# Editing a nanobody against an iron-sulfur flavoprotein

The starting design was a 125-residue nanobody (VHH), modelled against helices and loops on an iron-sulfur flavoprotein from Methanomicrobia. Every structure and every effect on binding described here was a computational prediction, with nothing measured.

Target: MKIVGISSSPRGKNSNTLKLLDAALEGAEKAGAEVESIDVAKLKVKYCTACNKCQETGVCSIKDDYNGVLEKLLDADGIIWSSPNYITNVTAQLKTVFDRSPLVIHEQLFDGKCGLSLTTAGSDELDFVLGIMDNFMLHCGGNSIGGVGCAVARGPEAMEVAIEKSRDKGKDLVEAIKEKRKYPEQEAVHEAWREHFKYVILANKEQWTHNCDYWIEKGWMKV

Starting design: EVQLVESGGGLVQPGGSLRLSCAASGFTKDLRSMAWFRQAPGKEREGVSGIRPSSGSTYYADSVKGRFTISSDNAKNTVYLQMNSLRPEDTAVYYCARGLGDPGVIDPELVSPYWGKGTLVTVSS

Co-folded model of the target and the binder:
């Protein structure tokens, strides 16, 4: 079983969010997973150009670090998303990875994967930032077991509690995947997004041939 | 761990045949492609052929079309390249790689970074 953790703070090793990610990865590793951490803030991920070549060919034509990140995500059974709260959102560093992922949402490439989300903030908006990462996972066809947030202004004891919760959550991610845990409310979200993209892909079937081929092979669309 | 192991290279005479094998392990295989590349001494690595193992869809570079056949054995996680009517210009180290897109996307910069050691094919009299 493979779990990939994503860190996205430009502060690197000085990030409080990284403390949560490291704990969650440790919890997953102690539960028997192979773990990997990717710091996307250290990578070269350019802005999406909205060219839609990925829908035609199945790969982004921009030759930077994005394709390598996506490959690792797609090879993983579980994904741990993490970002500090930067202006009521994830960092720009993580958002560029999301923006470069229209293939992932068109083809629901996280189908069969499970994730969790981690955030820290100075004082507030933890649920909003967690929701951005959870929604990306869900809308791309994956499942979420929720996440952990910490408002750093609440002091070091609150941070220690969040670290322990993150370790427990990482363990639970591995257990959720092993037991093939069911998510009936999330399945309704997946069905709605599959229906939406079925019509989008059909409307573009002459140009977006990789989308079409993939959907036919998944049994989501007839020849 | 992701691993690709090429085998089946050797010395053959012009007009001869070889069958290359690529054993793949550690991949999650959702509608991805596998490809053969080759690199002659002093040349850039170039795409030769690709396959999507799930559908059997294939691609061949013009220089090998009609002479080479790519195939897969999904039960063994193995991809093959049958090379017939070999020419001296086919002399190269042959590598397999996981493609990130359709079989026809044979750009070595658009494949997985996991390269094996390759297998040497020498076509000489």
């Amino acid at each position: 079983m493979k779990i990939v953790g994503i860190s996205s703070s430009p502060r690197g090793k000085n990030s409080n969010t990284l403390k949560l990610l490291d704990a969650a990865l440790e919890g997953a590793e102690k539960a028997g997973a192979e773990v990997e951490s990717i710091d996307v803030a250290k990578l070269k991920v350019k802005y999406c150009t909205a060219c839609n070549k990925c829908q035609e060919t199945g790969v982004c034509s921009i030759k930077d670090d994005y394709n390598g990140v996506l490959e690792k995500l797609l090879d993983a059974d579980g994904i741990i998303w993490s970002s500090p709260n930067y202006i009521t959102n994830v960092t720009a560093q993580l958002k560029t990875v999301f923006d470069r992922s229209p293939l992932v949402i068109h083809e629901q490439l996280f189908d069969g994967k499970c994730g969790l989300s981690l955030t820290t903030a100075g004082s507030d908006e933890l649920d909003f930032v967690l929701g951005i990462m959870d929604n990306f996972m869900l809308h791309c066809g994956g499942n979420s077991i929720g996440g952990v947030g910490c408002a750093v202004a609440r002091g070091p004891e609150a941070m220690e509690v969040a670290i322990e919760k993150s370790r427990d959550k990482g363990k639970d991610l591995v257990e959720a995947i092993k037991e093939k845990r069911k998510y009936p409310e999330q399945e309704a979200v997946h069905e709605a997004w599959r229906e939406h993209f079925k019509y989008v892909i059909l409307a573009n079937k002459e140009q977006w041939t990789h989308n079409c081929d993939y959907w036919i092979e998944k049994g989501w669309m007839k020849v | 761990e992701v691993q690709l192991v090429e085998s089946g290279g050797g010395l053959v005479q012009p007009g001869g045949s070889l069958r290359l094998s690529c054993a793949a392990s550690g991949f999650t295989k959702d509608l991805r492609s596998m490809a053969w590349f080759r690199q002659a001494p002093g040349k850039e690595r170039e795409g030769v052929s690709g396959i999507r193992p799930s559908s059997g869809s294939t691609y061949y570079a013009d220089s090998v079309k009609g002479r080479f056949t790519i195939s897969s054995d999904n039960a063994k996680n193995t991809v093959y390249l049958q090379m017939n009517s070999l020419r001296p210009e086919d002399t190269a180290v042959y590598y397999c790689a996981r493609g990130l897109g359709d079989p026809g996307v044979i750009d070595p910069e658009l494949v997985s970074p996991y390269w094996g050691k390759g297998t040497l094919v020498t076509v000489s009299s």

Numbering runs sequentially along each chain and follows no antibody scheme.

The binder's third recognition loop, CDR3, supplied most of the interface. Its Arg98 formed salt bridges with the target's Glu71 and Asp75, while Leu100, Asp102 and Val105 lay across the surface around target Thr57 and Val59. Binder Asp107, Glu109 and Leu110 gathered around target Lys63, and binder Ser112 and Tyr114 hydrogen-bonded to target Glu71 and Lys72, respectively. In CDR1, Thr28 bonded to the backbone of target Asp75 and Arg32 rested on target Leu74. In CDR2, Ser54 bonded to target Glu217.

Each new design was made from the best one so far, called the baseline, and compared with it.

## Design 1: G101P

Gly101 in CDR3, which only grazed the target's Thr57, Gly58 and Val59, became proline. With G101P, predicted binding weakened sharply, and the baseline stood.

The variant could not be placed reliably on the target. Proline restricts the backbone and removes its amide hydrogen, so the loop may have lost a shape that glycine allowed.

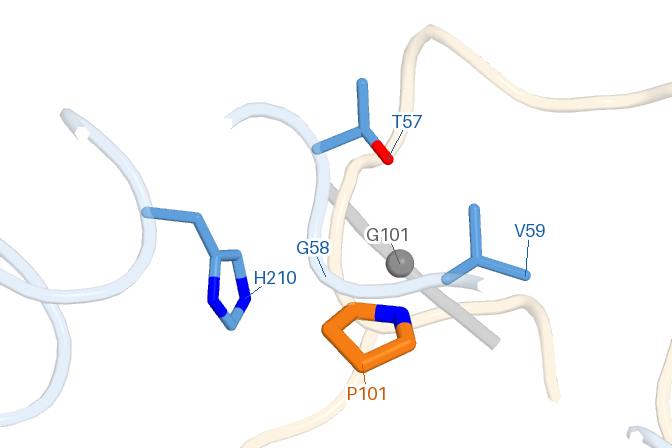
G101P beside target Thr57, Gly58, Val59 and His210, with the old residue in gray, the new one in orange and the target's residues in blue. Throughout, dashed lines are the polar contacts of just the one model drawn; only those that persist from model to model count as bonds in the text.

## Design 2: D102L

Leucine replaced Asp102 in CDR3, which had shared a backbone-to-backbone hydrogen bond with target Thr57 and leaned against both Thr57 and His210. Taken on its own, D102L appeared in the calculations to disfavor binding strongly, and it was dropped.

No trustworthy pose emerged. A branched, nonpolar side chain may have fitted this spot poorly, although this design alone could not separate that from the loss of charge.

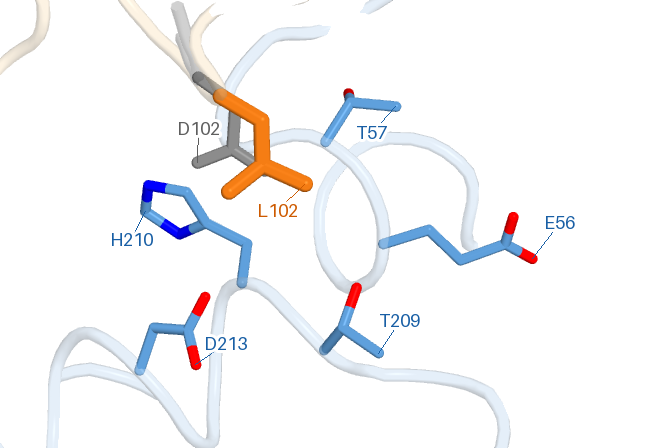
D102L with target Glu56, Thr57, Thr209, His210 and Asp213.

## Design 3: D102G

The same Asp102, lying against target Thr57 and His210, was cut back to glycine. The D102G variant was predicted to associate with the target more readily than the baseline, and it became the new baseline.

Gly102 kept the backbone hydrogen bond to Thr57 while giving up the aspartate's packing, and binder Leu110 gained contact with target Val59. The useful part of this position was therefore probably its backbone, and removing the side chain may have let the loop settle more comfortably.

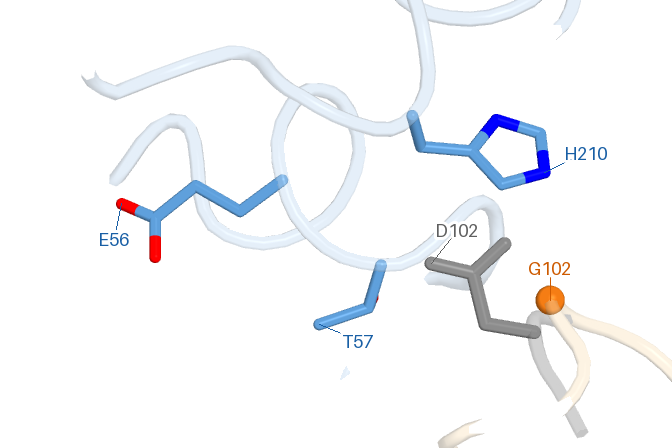
D102G with target Glu56, Thr57 and His210.

## Design 4: L100W

Leu100 in CDR3, which in this baseline rested against target Glu71, became tryptophan. Set against the baseline, L100W came out stronger in predicted binding and was carried forward alongside D102G.

Trp100 spread over the target's Val59, Asn67, Gly68 and Glu71 and hydrogen-bonded to Glu71, while binder Leu110 lost its contact with Val59. Tryptophan offers a broad ring and a hydrogen-bond donor, which likely suited this partly polar patch, where Gly68 has no side chain to get in the way.

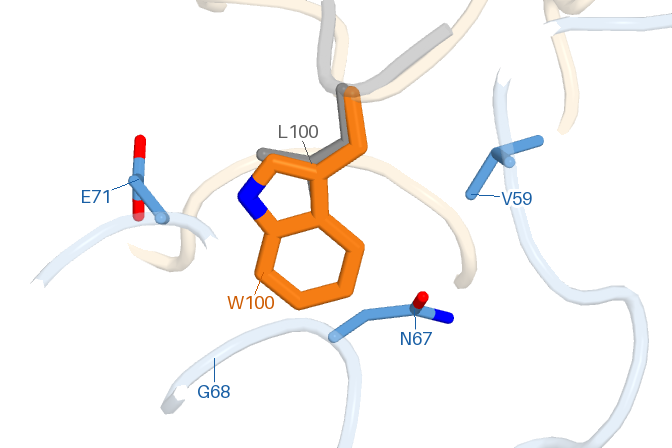
L100W with target Val59, Asn67, Gly68 and Glu71.

## Design 5: G102L

Gly102, joined to target Thr57 through the backbone, became leucine. The calculations indicated that G102L heavily disfavored complex formation, so glycine stayed.

Leu102 found no consistent partner, and the interface shifted. Binder Arg98 lost its salt bridge to Glu71, and binder Lys29 and Arg32 lost their packing against Asp75 and Leu74. Lys29 also came near the like-charged target Lys113. New contacts from binder Ser54 to Glu217 and from the Trp100 backbone to Glu71 did not compensate. Leucine had now fared badly even with no charge to lose, suggesting that its own bulk or shape disturbed the loop.

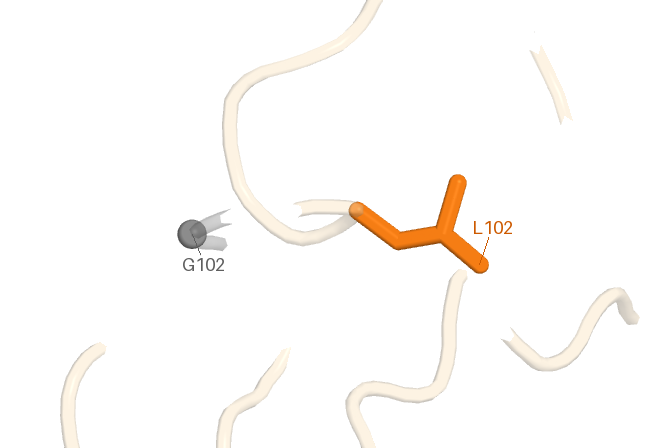
G102L, with the earlier binder laid onto the new pose and no target residue near enough to draw.

## Design 6: E109D

Glu109 in CDR3, which lay against target Lys63, was shortened to aspartate. With E109D, modelled binding weakened, and the edit was set aside.

Asp109 still touched Lys63 and even added a salt bridge to it, so the contacts did not explain the result. An extra ion pair was no guarantee of a better design.

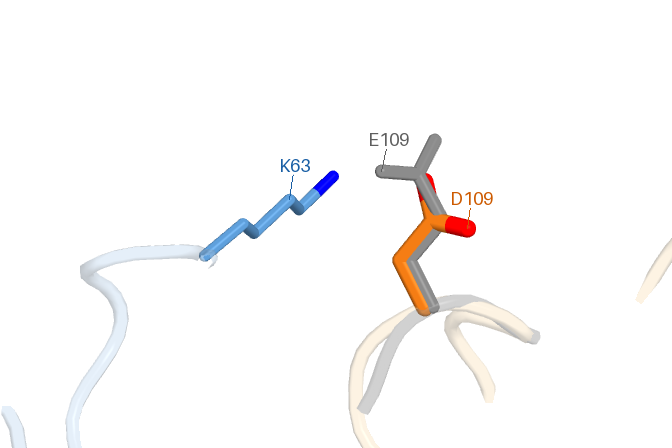
E109D with target Lys63.

## Design 7: G101V

Valine replaced Gly101, at the edge of contact with target Thr57, Gly58 and Val59. By itself, G101V was predicted to be very unfavorable for binding, leaving the baseline unchanged.

There was no dependable pose to inspect. Valine branches right beside the backbone, so it may have crowded the target loop or limited how CDR3 could turn.

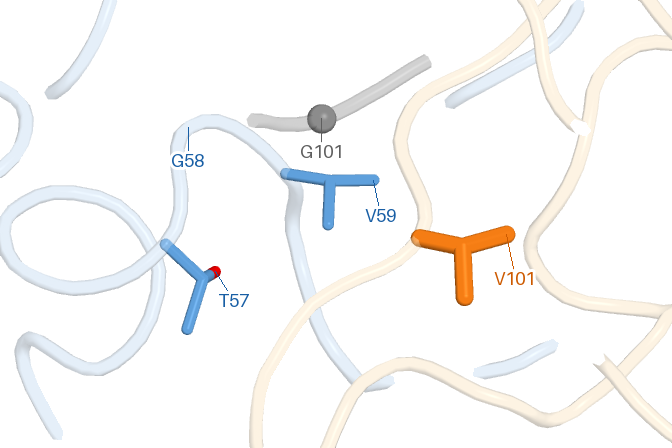
G101V laid onto the earlier design's pose, with target Thr57, Gly58 and Val59.

## Design 8: G101D

Gly101, skimming that same target loop, was changed to aspartate. This variant was expected to associate far less readily than the baseline and was not kept.

Its placement was again uncertain. Since cyclic, nonpolar and charged replacements all fared alike, the likeliest requirement was glycine's small size or backbone freedom.

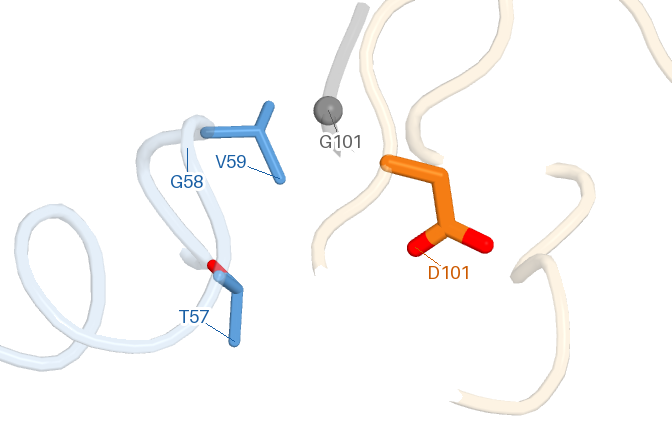
G101D overlaid on the earlier design's pose, beside target Thr57, Gly58 and Val59.

## Design 9: R98F

Arg98 in CDR3, which formed salt bridges with target Glu71 and Asp75, became phenylalanine. Compared with the baseline, R98F was far weaker in computed binding, and arginine was retained.

The prediction settled on no convincing complex. Phenylalanine cannot form salt bridges, so the edit probably removed an electrostatic anchor and left a nonpolar ring facing acidic groups.

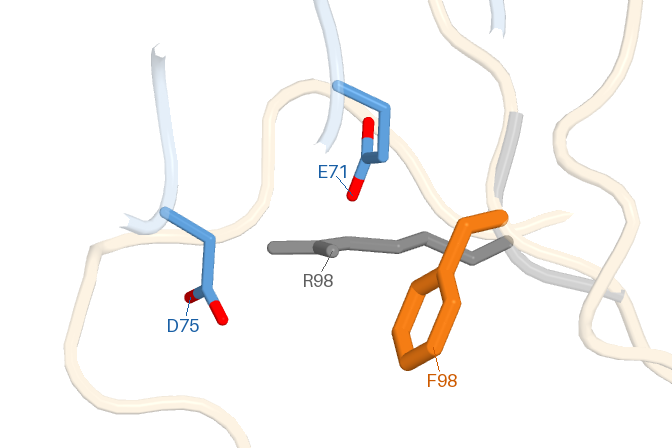
R98F with target Glu71 and Asp75.

## Design 10: R52Y

Tyrosine replaced Arg52 in CDR2, which had hydrogen-bonded to target His210. The calculations indicated that R52Y disfavored complex formation, and the baseline stood.

Tyr52 also bonded to His210 and added packing against it, but binder Arg32 lost a salt bridge that it made to target Asp75 in the baseline. Accommodating the ring may have cost more elsewhere than it gained locally.

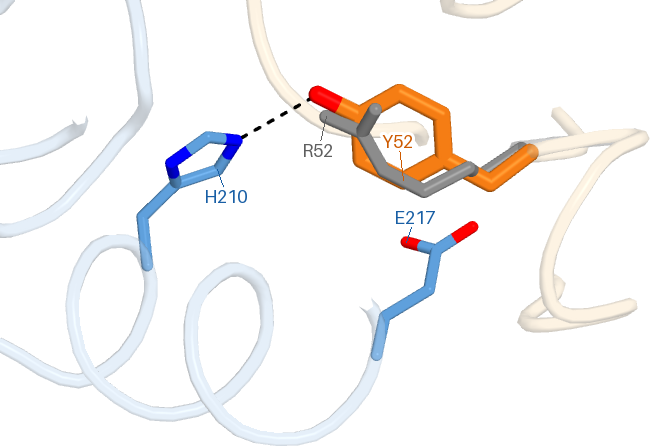
R52Y with target His210 and Glu217.

## Design 11: K29R

Lys29 in CDR1, which touched target Asp75 and formed a salt bridge with Asp77, became arginine. With K29R, predicted binding declined, so lysine stayed.

Arg29 preserved those contacts and added a hydrogen bond to the backbone of target Ala76, but it also sat close to target Lys113. Repulsion between the positive charges plausibly outweighed the new bond.

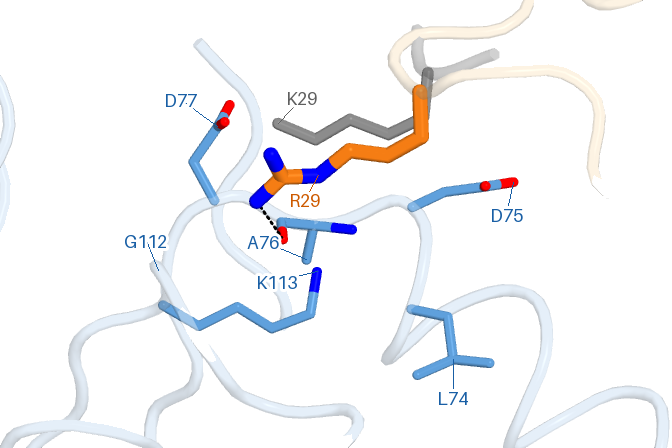
K29R among target residues including Asp75, Ala76, Asp77 and Lys113.

## Design 12: D107N

Asp107 in CDR3, the salt-bridge partner of target Lys63, became asparagine. Taken alone, D107N appeared to cut modelled binding severely, and it was discarded.

No reliable bound arrangement was found. Asparagine is close to aspartate in shape but neutral, which pointed to the negative charge as the important feature.

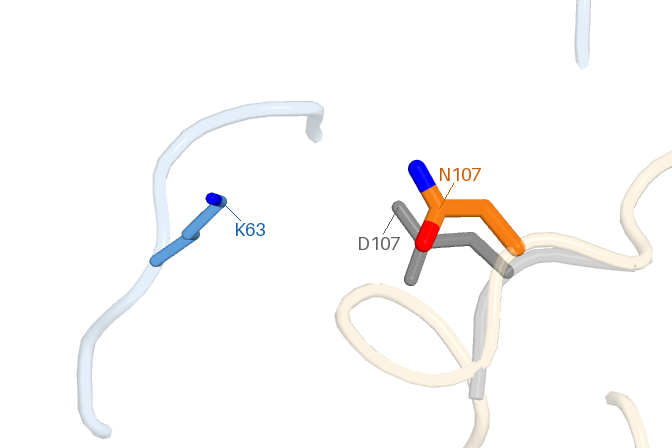
D107N with target Lys63.

## Design 13: G102Y

Gly102, with its backbone bond to target Thr57, became tyrosine. The G102Y variant was predicted to associate much less readily than the baseline and was not carried forward.

Its position on the target remained unclear. Aspartate had been tolerated here, but tyrosine, like leucine, probably brought more nonpolar bulk than the close backbone approach allowed.

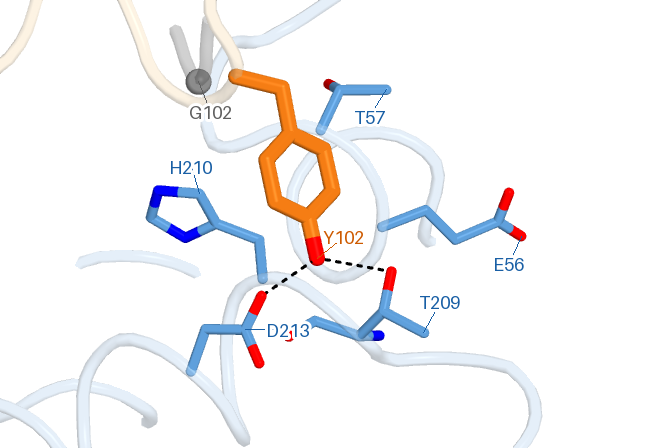
G102Y with target Glu56, Thr57, Thr209, His210 and Asp213.

## Design 14: D107E

Asp107, paired with target Lys63, was lengthened to glutamate. Against the baseline, D107E was weaker in predicted binding, and aspartate stayed.

Glu107 kept the salt bridge, but binder Arg32 lost its contacts with target Leu74 and Asp75. The longer side chain may have nudged the binder out of position. The milder penalty than for D107N suggested that charge mattered most and length next.

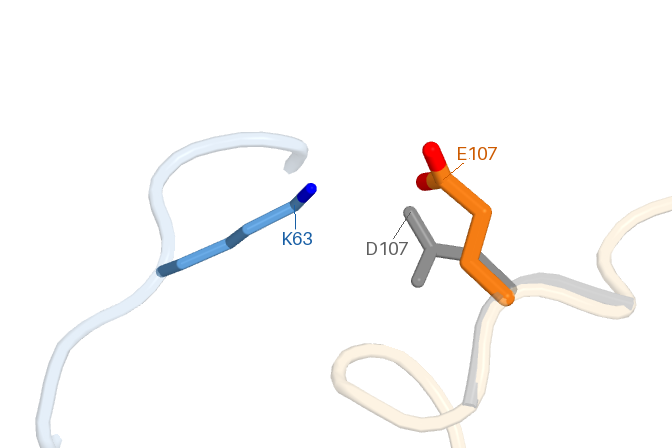
D107E with target Lys63.

## The final design: D102G and L100W

The best design overall was Design 4, carrying D102G and L100W. It was predicted to bind far better than the starting design, and its interface was modelled with confidence.

Final design: EVQLVESGGGLVQPGGSLRLSCAASGFTKDLRSMAWFRQAPGKEREGVSGIRPSSGSTYYADSVKGRFTISSDNAKNTVYLQMNSLRPEDTAVYYCARGWGGPGVIDPELVSPYWGKGTLVTVSS

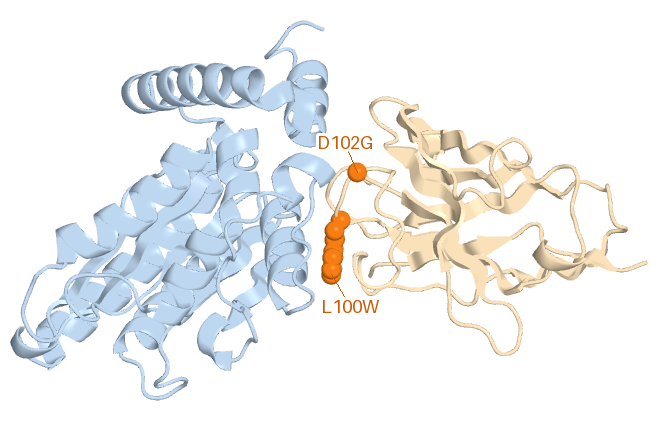
The whole final complex, with the target in pale blue, the binder in pale orange and the edited positions, Trp100 and Gly102, as orange spheres.

## What this target wants from a binder

The predictions favored a CDR3 with a broad aromatic residue followed by two glycines: Trp100 covering the target's Val59, Asn67, Gly68 and Glu71, Gly101 skirting the target loop, and Gly102 bonding through its backbone to Thr57. They also favored well-placed charges, with binder Arg98 facing Glu71 and Asp75 and the short, acidic Asp107 facing Lys63. Around this core, they preferred the binder's original Lys29, Arg52 and Glu109 to the alternatives tried.

They disfavored replacing Gly101, placing bulky nonpolar groups at 102, and neutralizing 98 or 107. Even edits that preserved charge or added a contact lowered predicted binding, in some cases while bringing positive charge near target Lys113 or loosening binder Arg32 from Leu74 or Asp75.